Substitutions in a minibinder against an Asgard DUF302 protein

The target is a DUF302 domain-containing protein from the Asgard group.

Target sequence: MVDILKKELKMDFDSAVTRVEKIVSEEGFTVMLTKPIDEIFKKKLGLKEYPKYTTILACGAKFAKAAMDVSKDVGLLFPCSFVVYEEGNKIYVSHSSIMKIAPEIGFASYEEMKPVIEMTGKAVHTAWDRL

Starting binder: SDGLTPEERRKMKKILLPQLDAQYKIVMKLGTDAIQDAIDSGSSKDYIAFLKQQKRNAKILYKRATKRYKKNEMTHRAFRYVLLIVHKMFLILL

Structure prediction before any mutation:
């Protein structure tokens, strides 16, 4: 089962990126890198018409340790990402949980990952409610 | 068990295995170029190590998922999750 969180942010694109970075950082993640993918497409491929799309890479040390204590192989899936993008004159933020994906692809048992899934899910949903 | 017939399973493999293979080859090429560009521009050792680790992780994931999927040890849904993770690695290395 694919759990995708998606929400419209009623603000301009740059404000949306900044807000996601801020709220995610306050809820137990560290933003490692923010990549404006549309600008990279323009620079490297000449695609000047691509809609705004930014990937925010984040990792929480507490969440990472909890996951790796269950299975070191879950570390192959790090870091978490959030995407902010423009579609139809609206701005969206979206997220998929790597902690939920890990048992689906056989990197850990669901039962052992369940506490990690719940802990990270609580943090992400708290951030989502504040966005 | 993914609940698919043997025929449906064969059809999905013919679609999904080439998709992962193509995406993996792109990720490996982008990773090589990104690492060299970071070295050439004097990026930090930590950033270069991060890029190298992402490339290495992509290789491990690709090999394990392809092997298991060919042997029917991984569902089509699970393999689509692997495609999603490799796509994230593409964006990281882009």
């Amino acid at each position: 089962m694919v759990d995708i969180l998606k929400k419209e942010l009623k603000m301009d694109f740059d404000s949306a990126v900044t807000r996601v970075e801020k709220i995610v950082s306050e809820e137990g993640f560290t933003v490692m890198l923010t990549k404006p993918i549309d600008e990279i497409f323009k620079k490297k491929l000449g695609l000047k018409e691509y809609p705004k799309y930014t990937t925010i890479l984040a990792c929480g040390a507490k969440f990472a340790k909890a996951a790796m204590d269950v299975s070191k192989d879950v570390g192959l899936l790090f870091p978490c990402s959030f995407v902010v993008y423009e579609e139809g004159n609206k701005i969206y933020v979206s997220h998929s949980s790597i902690m939920k994906i890990a048992p689906e692809i056989g990197f850990a048992s669901y039962e052992e990952m369940k506490p990690v899934i719940e802990m990270t899910g609580k943090a992400v949903h708290t951030a989502w409610d504040r966005l | 068990s993914d609940g698919l017939t043997p025929e449906e399973r064969r059809k999905m493999k013919k679609i999904l295995l080439p998709q992962l293979d193509a995406q993996y080859k792109i990720v490996m090429k982008l990773g090589t170029d990104a690492i060299q560009d970071a070295i050439d521009s004097g990026s930090s050792k930590d950033y270069i190590a991060f890029l190298k680790q992402q490339k290495r992780n992509a290789k491990i994931l690709y090999k394990r998922a392809t092997k298991r999927y060919k042997k029917n040890e991984m569902t089509h849904r699970a393999f689509r999750y692997v495609l999603l993770i490799v796509h994230k690695m593409f964006l990281i290395l882009l």

All structures and all changes in binding described here come from computation, and none has been measured.

Design 1 puts alanine in place of the binder's Lys11 and threonine in place of His76. It ranks about level with the starting design, which remains the parent. Neither position, in the first and third helices respectively, has a lasting contact with the target before or after, which probably explains the tolerance.

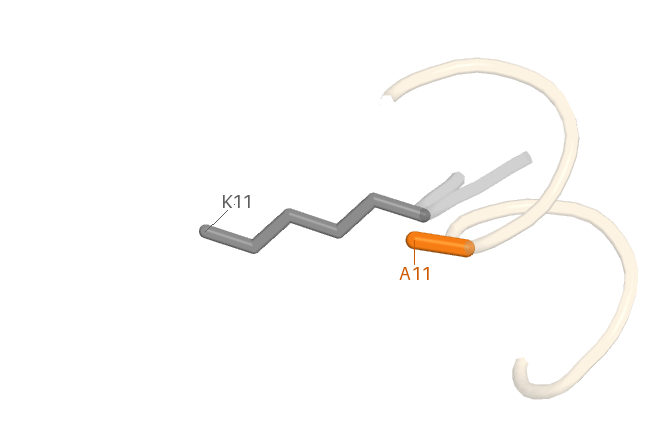
Alanine in place of binder Lys11, with old side chains gray, new ones orange and target residues blue, though here none is near enough to draw. Dashes in these pictures mark polar contacts in a single prediction; the description keeps to bonds found in a majority of the models.

Design 2, with tryptophan in place of Asn57 and aspartate in place of Leu94, ranks far worse and is dropped. In the parent, Asn57 in the second helix rests against target Leu76, while the terminal Leu94 lies against target Ile37, Ile40 and Phe41 and forms a backbone hydrogen bond with target Lys35. The variant cannot be placed reliably on the target. A charge beside that hydrophobic patch could be responsible, as could the bulky tryptophan.

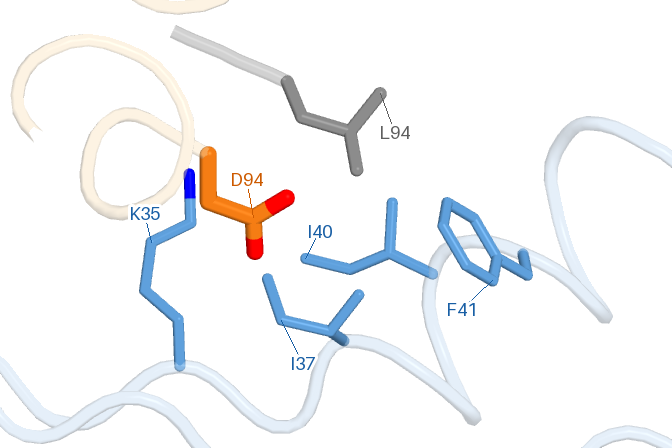
Aspartate in place of binder Leu94, overlaid on the parent's pose beside target Lys35, Ile37, Ile40 and Phe41.

Design 3 has only glutamate in place of Asn57, and the result is a large predicted loss. Its binding arrangement is uncertain, but a longer, charged side chain plausibly fits poorly where the neutral asparagine meets target Leu76. The parent keeps Asn57.

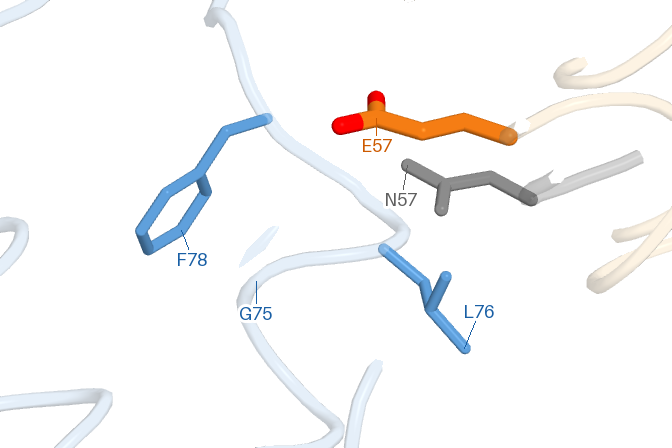
Glutamate in place of binder Asn57, near target Gly75, Leu76 and Phe78.

Design 4 combines glycine in place of Lys88 with valine in place of Leu91, both in the third helix. It scores far below the parent and is set aside. Lys88 normally donates hydrogen bonds to the target backbone at Leu77 and Pro79 and touches target Ser81. Leu91 meets target Ile37, and its backbone bonds to target Lys35. No dependable complex emerges for the variant. Glycine removes the lysine's amino group and may loosen the helix, while valine has less reach than leucine, so either could contribute.

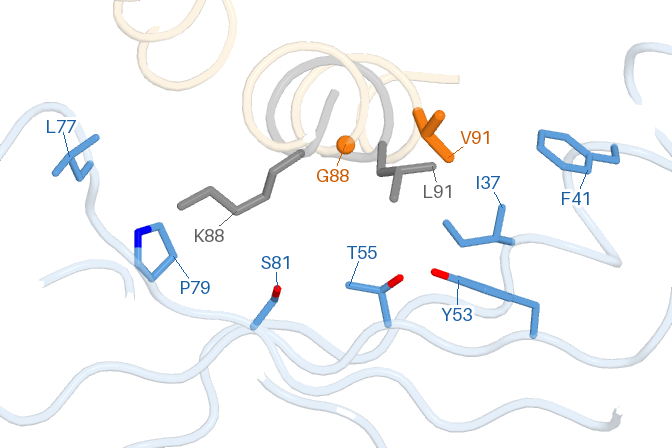
Glycine in place of binder Lys88 and valine in place of Leu91, with target residues including Ile37, Leu77, Pro79 and Ser81.

Design 5 puts methionine in place of Leu84, with no appreciable change in rank. This third-helix leucine only grazes target Ser96 and Ile101, and methionine grazes just Ser96. Exchanging hydrophobic side chains at so marginal a contact seems to matter little here, and the parent stays.

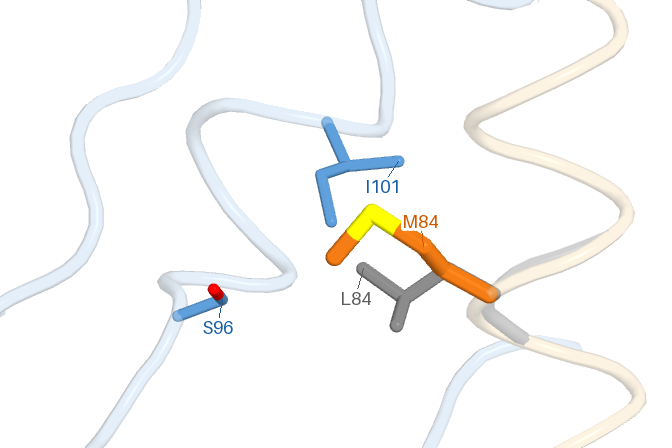
Methionine in place of binder Leu84, beside target Ser96 and Ile101.

Design 6 carries tyrosine in place of Ile60 and tryptophan in place of Ile92, and is expected to be a much weaker binder. In the parent, Ile60 in the second helix touches target Leu76, and Ile92 in the third sits against target Leu57 while its backbone bonds to target Lys35. The large rings may crowd these sites, but the modelled complex is too uncertain to show it. Neither substitution is kept.

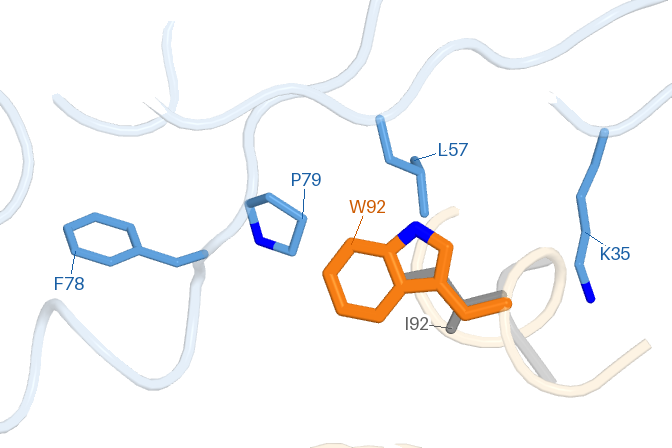
Tryptophan in place of binder Ile92, among target Lys35, Leu57, Phe78 and Pro79.

With valine in place of Leu93, design 7 ranks far worse and is discarded. Leu93 ends the third helix and only brushes target Lys35, yet the variant has no reliable placement. The contacts do not explain this result. Valine's lower preference for helices is one possible cause.

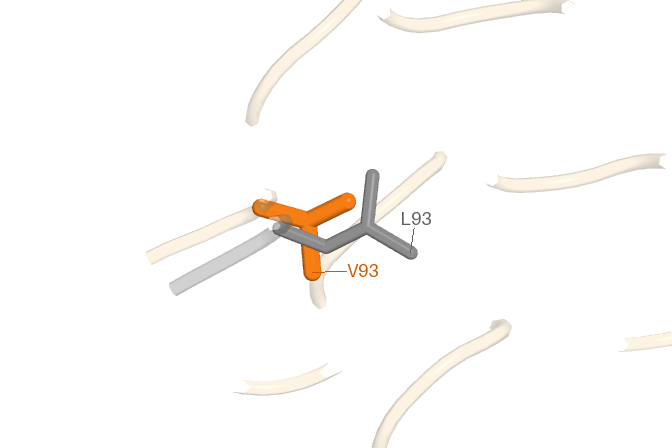
Valine in place of binder Leu93, with no target residue near enough to draw.

Design 8 has asparagine in place of Ile60 and alanine in place of Leu94. It scores far below the parent, which stands. Asn60 still touches target Leu76, though with a more polar side chain. Ala94 loses the contacts with target Ile37, Ile40 and Phe41, and its backbone hydrogen bond moves from target Lys35 to Lys44. Binder Arg64 gains a bond to the backbone of target Gly106. Reduced hydrophobic burial at either substituted position could outweigh that addition.

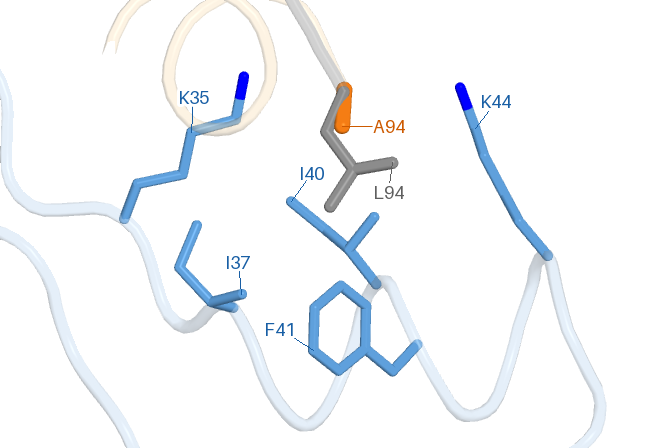
Alanine in place of binder Leu94, with target Lys35, Ile37, Ile40, Phe41 and Lys44.

Design 9 puts valine in place of both Arg64 and Lys88, giving a large predicted loss. The parent's Arg64, in the second helix, forms a salt bridge with target Asp73 and lies against target Phe107. A short, nonpolar valine can reproduce neither that bridge nor the hydrogen bonds of Lys88. The variant's position on the target is unresolved and the two effects cannot be separated. Both substitutions are dropped.

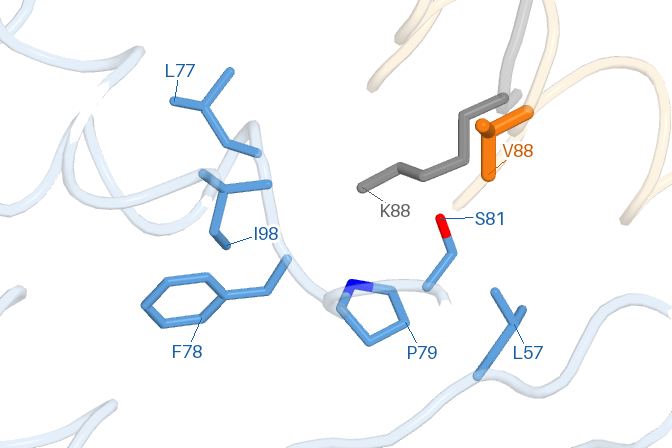
Valine in place of binder Lys88, with target residues including Leu57, Leu77, Pro79 and Ser81.

Design 10, with methionine in place of Gln54, ranks better and becomes the parent. The glutamine, in the second helix, makes a hydrogen bond to the backbone of target Phe78. Methionine gives this up and settles against target Pro79, while binder Leu61 gains contact with target Leu76. A flexible, nonpolar side chain appears to suit this hydrophobic stretch better than an amide, which must shed water to form its bond.

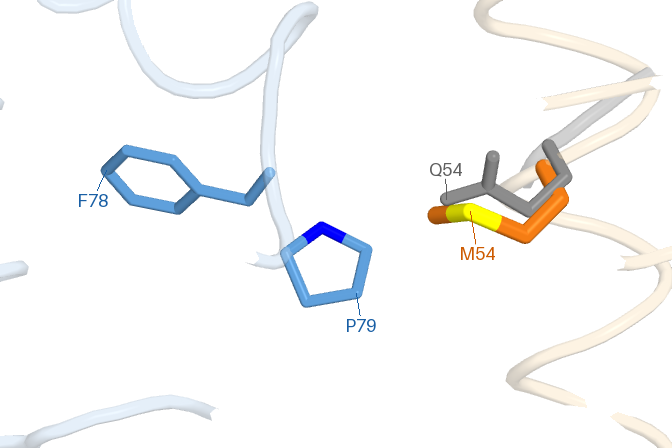
Methionine in place of binder Gln54, next to target Phe78 and Pro79.

Design 11 introduces serine in place of Ala78 and arginine in place of Met89, both in the third helix. It is expected to be a far weaker binder than the new parent and is not kept. Ser78 trades a nonpolar contact with target Ile105 for a hydrogen bond to target Glu104. Where Met89 only skims target Leu76 and Phe78, arginine bonds to the target backbone at Leu76, Leu77 and Phe78. Binder Asp37 also gains a salt bridge with target Lys44. However, Lys88 loses its bond to target Leu77, and Leu91 and Leu94 lose their backbone bonds to target Lys35. The new polar contacts may come at the expense of more useful ones.

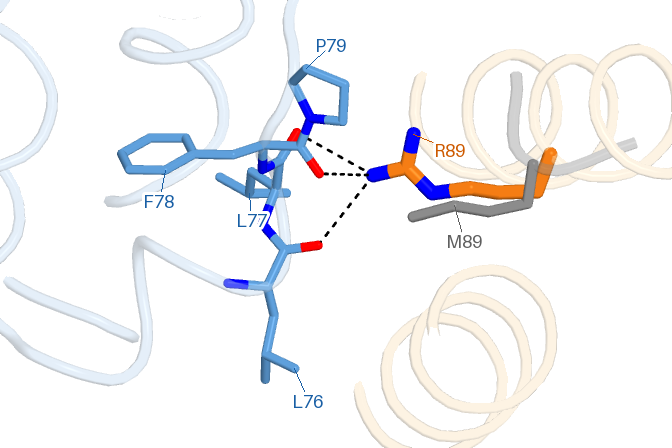
Arginine in place of binder Met89, alongside target Leu76, Leu77, Phe78 and Pro79.

Design 12 has glutamate in place of Asp46 and scores about the same as the parent, which is retained. Neither acid makes a persistent target contact from this second-helix position. The backbone bond from binder Leu94 to target Lys35 disappears, suggesting that this bond alone matters little.

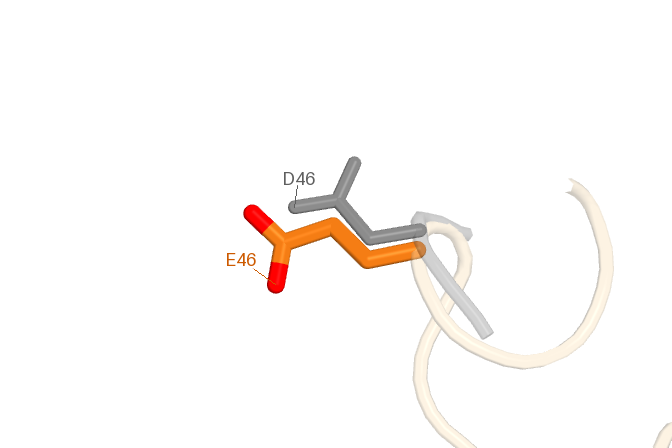
Glutamate in place of binder Asp46, with no target residue close enough to show.

Design 13 puts aspartate in place of Lys88 and ranks far worse, so the lysine stays. Aspartate forms a hydrogen bond with target Ser81, but the bonds to the target backbone at Leu77 and Pro79 are gone. Some contacts appear elsewhere, including a bond from binder Tyr47 to target Lys35, while binder Arg64, Ala78 and Tyr81 lose contacts with target Asp73, Ile105 and Glu104, respectively. This single substitution shows that the position matters in the model, probably because backbone carbonyls suit a long, positive donor and repel a carboxylate.

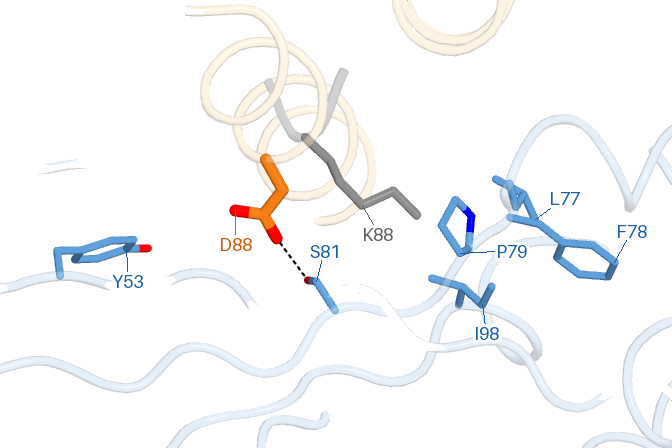
Aspartate in place of binder Lys88, with target residues including Leu77, Phe78, Pro79 and Ser81.

Design 14 pairs leucine in place of Met74 with glycine in place of Tyr81. The predicted loss is large, and the parent is unchanged. Leu74, in a loop, makes fuller contact with target Ile105 than methionine does. In the third helix, Tyr81 bonds to the backbone of target Val2 and lies against target Val2, Ile101 and Glu104, whereas glycine hardly reaches Val2. Losing the ring seems the likelier cause, although neither substitution is tested alone.

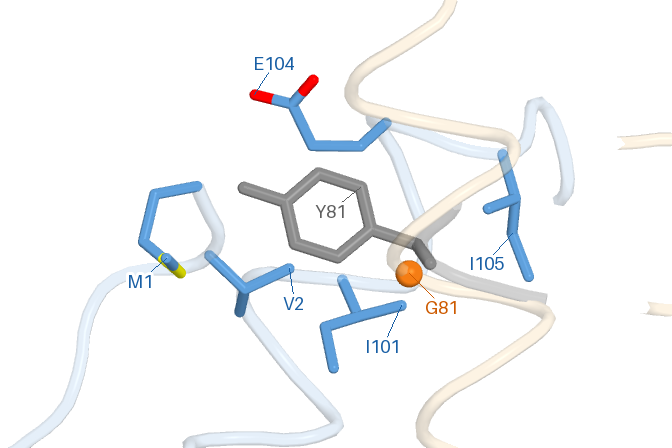
Glycine in place of binder Tyr81, near target Met1, Val2, Ile101, Glu104 and Ile105.

Design 15 has methionine in place of Leu84 and tyrosine in place of Phe90. It scores above the parent, and both third-helix substitutions carry forward. Met84 now rests against target Ile101, which leucine only grazes. Tyr90 lightly touches target Phe41, where phenylalanine has no lasting contact, and binder Arg64 regains contact with target Phe107. Since Met84 alone makes no difference in design 5, the gain may reflect Tyr90, the pair together, or the presence of Met54.

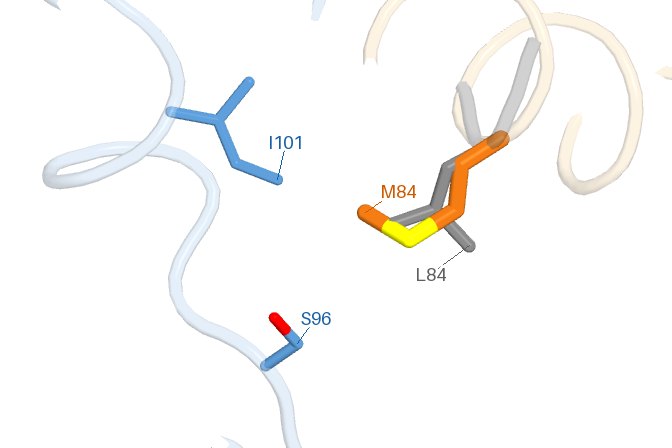
Methionine in place of binder Leu84, shown with target Ser96 and Ile101.

Design 16 puts lysine in place of Gln23 and tyrosine in place of Arg64, for a predicted gain, and both are kept. Position 23, in the first helix, has no lasting target contact with either side chain. Tyr64 gives up the salt bridge with target Asp73, stays against target Phe107 and bonds to the backbone of target Ile105, as binder Arg68 loses its own bond there. Binder Leu61 and Lys88 gain contacts with target Leu77 and Leu57, respectively. An aromatic ring with a hydrogen-bonding tip plausibly suits this site, though a contribution from Lys23 cannot be excluded.

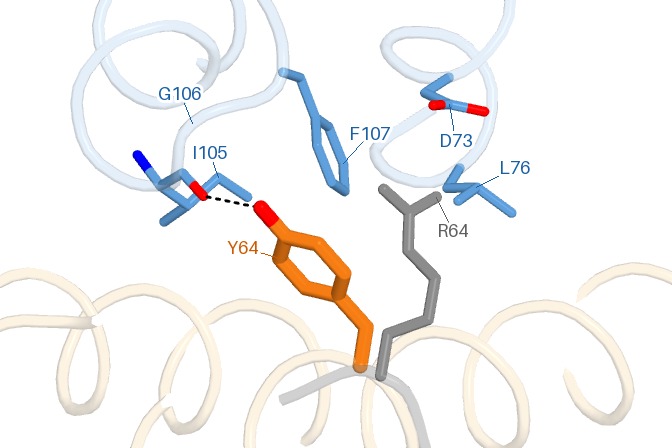
Tyrosine in place of binder Arg64, with target Asp73, Leu76, Ile105, Gly106 and Phe107.

Design 16 is the best overall. It carries Lys23, Met54, Tyr64, Met84 and Tyr90, ranks far better than the starting design, and has a confidently predicted interface.

Final binder: SDGLTPEERRKMKKILLPQLDAKYKIVMKLGTDAIQDAIDSGSSKDYIAFLKQMKRNAKILYKYATKRYKKNEMTHRAFRYVLMIVHKMYLILL

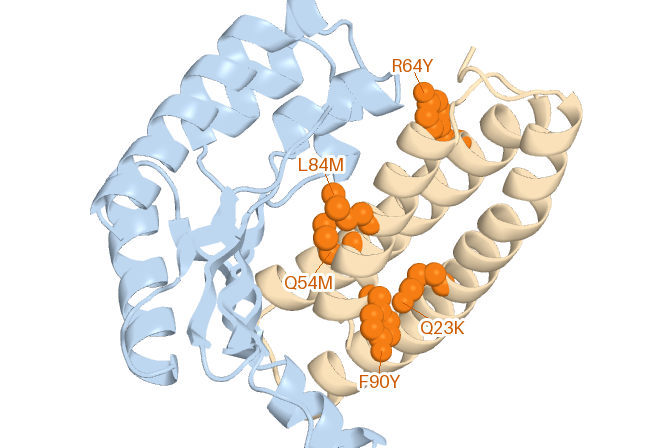
The final complex, with the target pale blue, the binder pale orange and side chains that differ from the start as orange spheres.

The predictions favor a largely hydrophobic face on the binder's second and third helices, with a few hydrogen bonds to the target backbone. On the second helix, nonpolar Phe50 and Met54 cover target Pro79, while neutral Asn57 and aliphatic Ile60 and Leu61 surround target Leu76. Tyr64 meets target Phe107, and the salt bridge it replaces appears dispensable. On the third helix, the favored side chains are a long, positive donor at Lys88, an aromatic ring at Tyr81, and nonpolar Ala78, Val82, Met84 and Ile85 facing target Ile105, Ile101 and Leu77. At the binder's end, aliphatic Leu91, Ile92 and Leu94 cover target Ile37, Ile40, Phe41 and Leu57.

The clearest things to avoid are glutamate at binder position 57, aspartate at 88 and valine at 93. Paired substitutions also argue, less directly, against shrinking Tyr81, Leu91 or Leu94, placing a charge at 94, or putting large rings at 60 and 92. Added hydrogen bonds bring no predicted benefit in the designs where they accompany broad disruption of these contacts.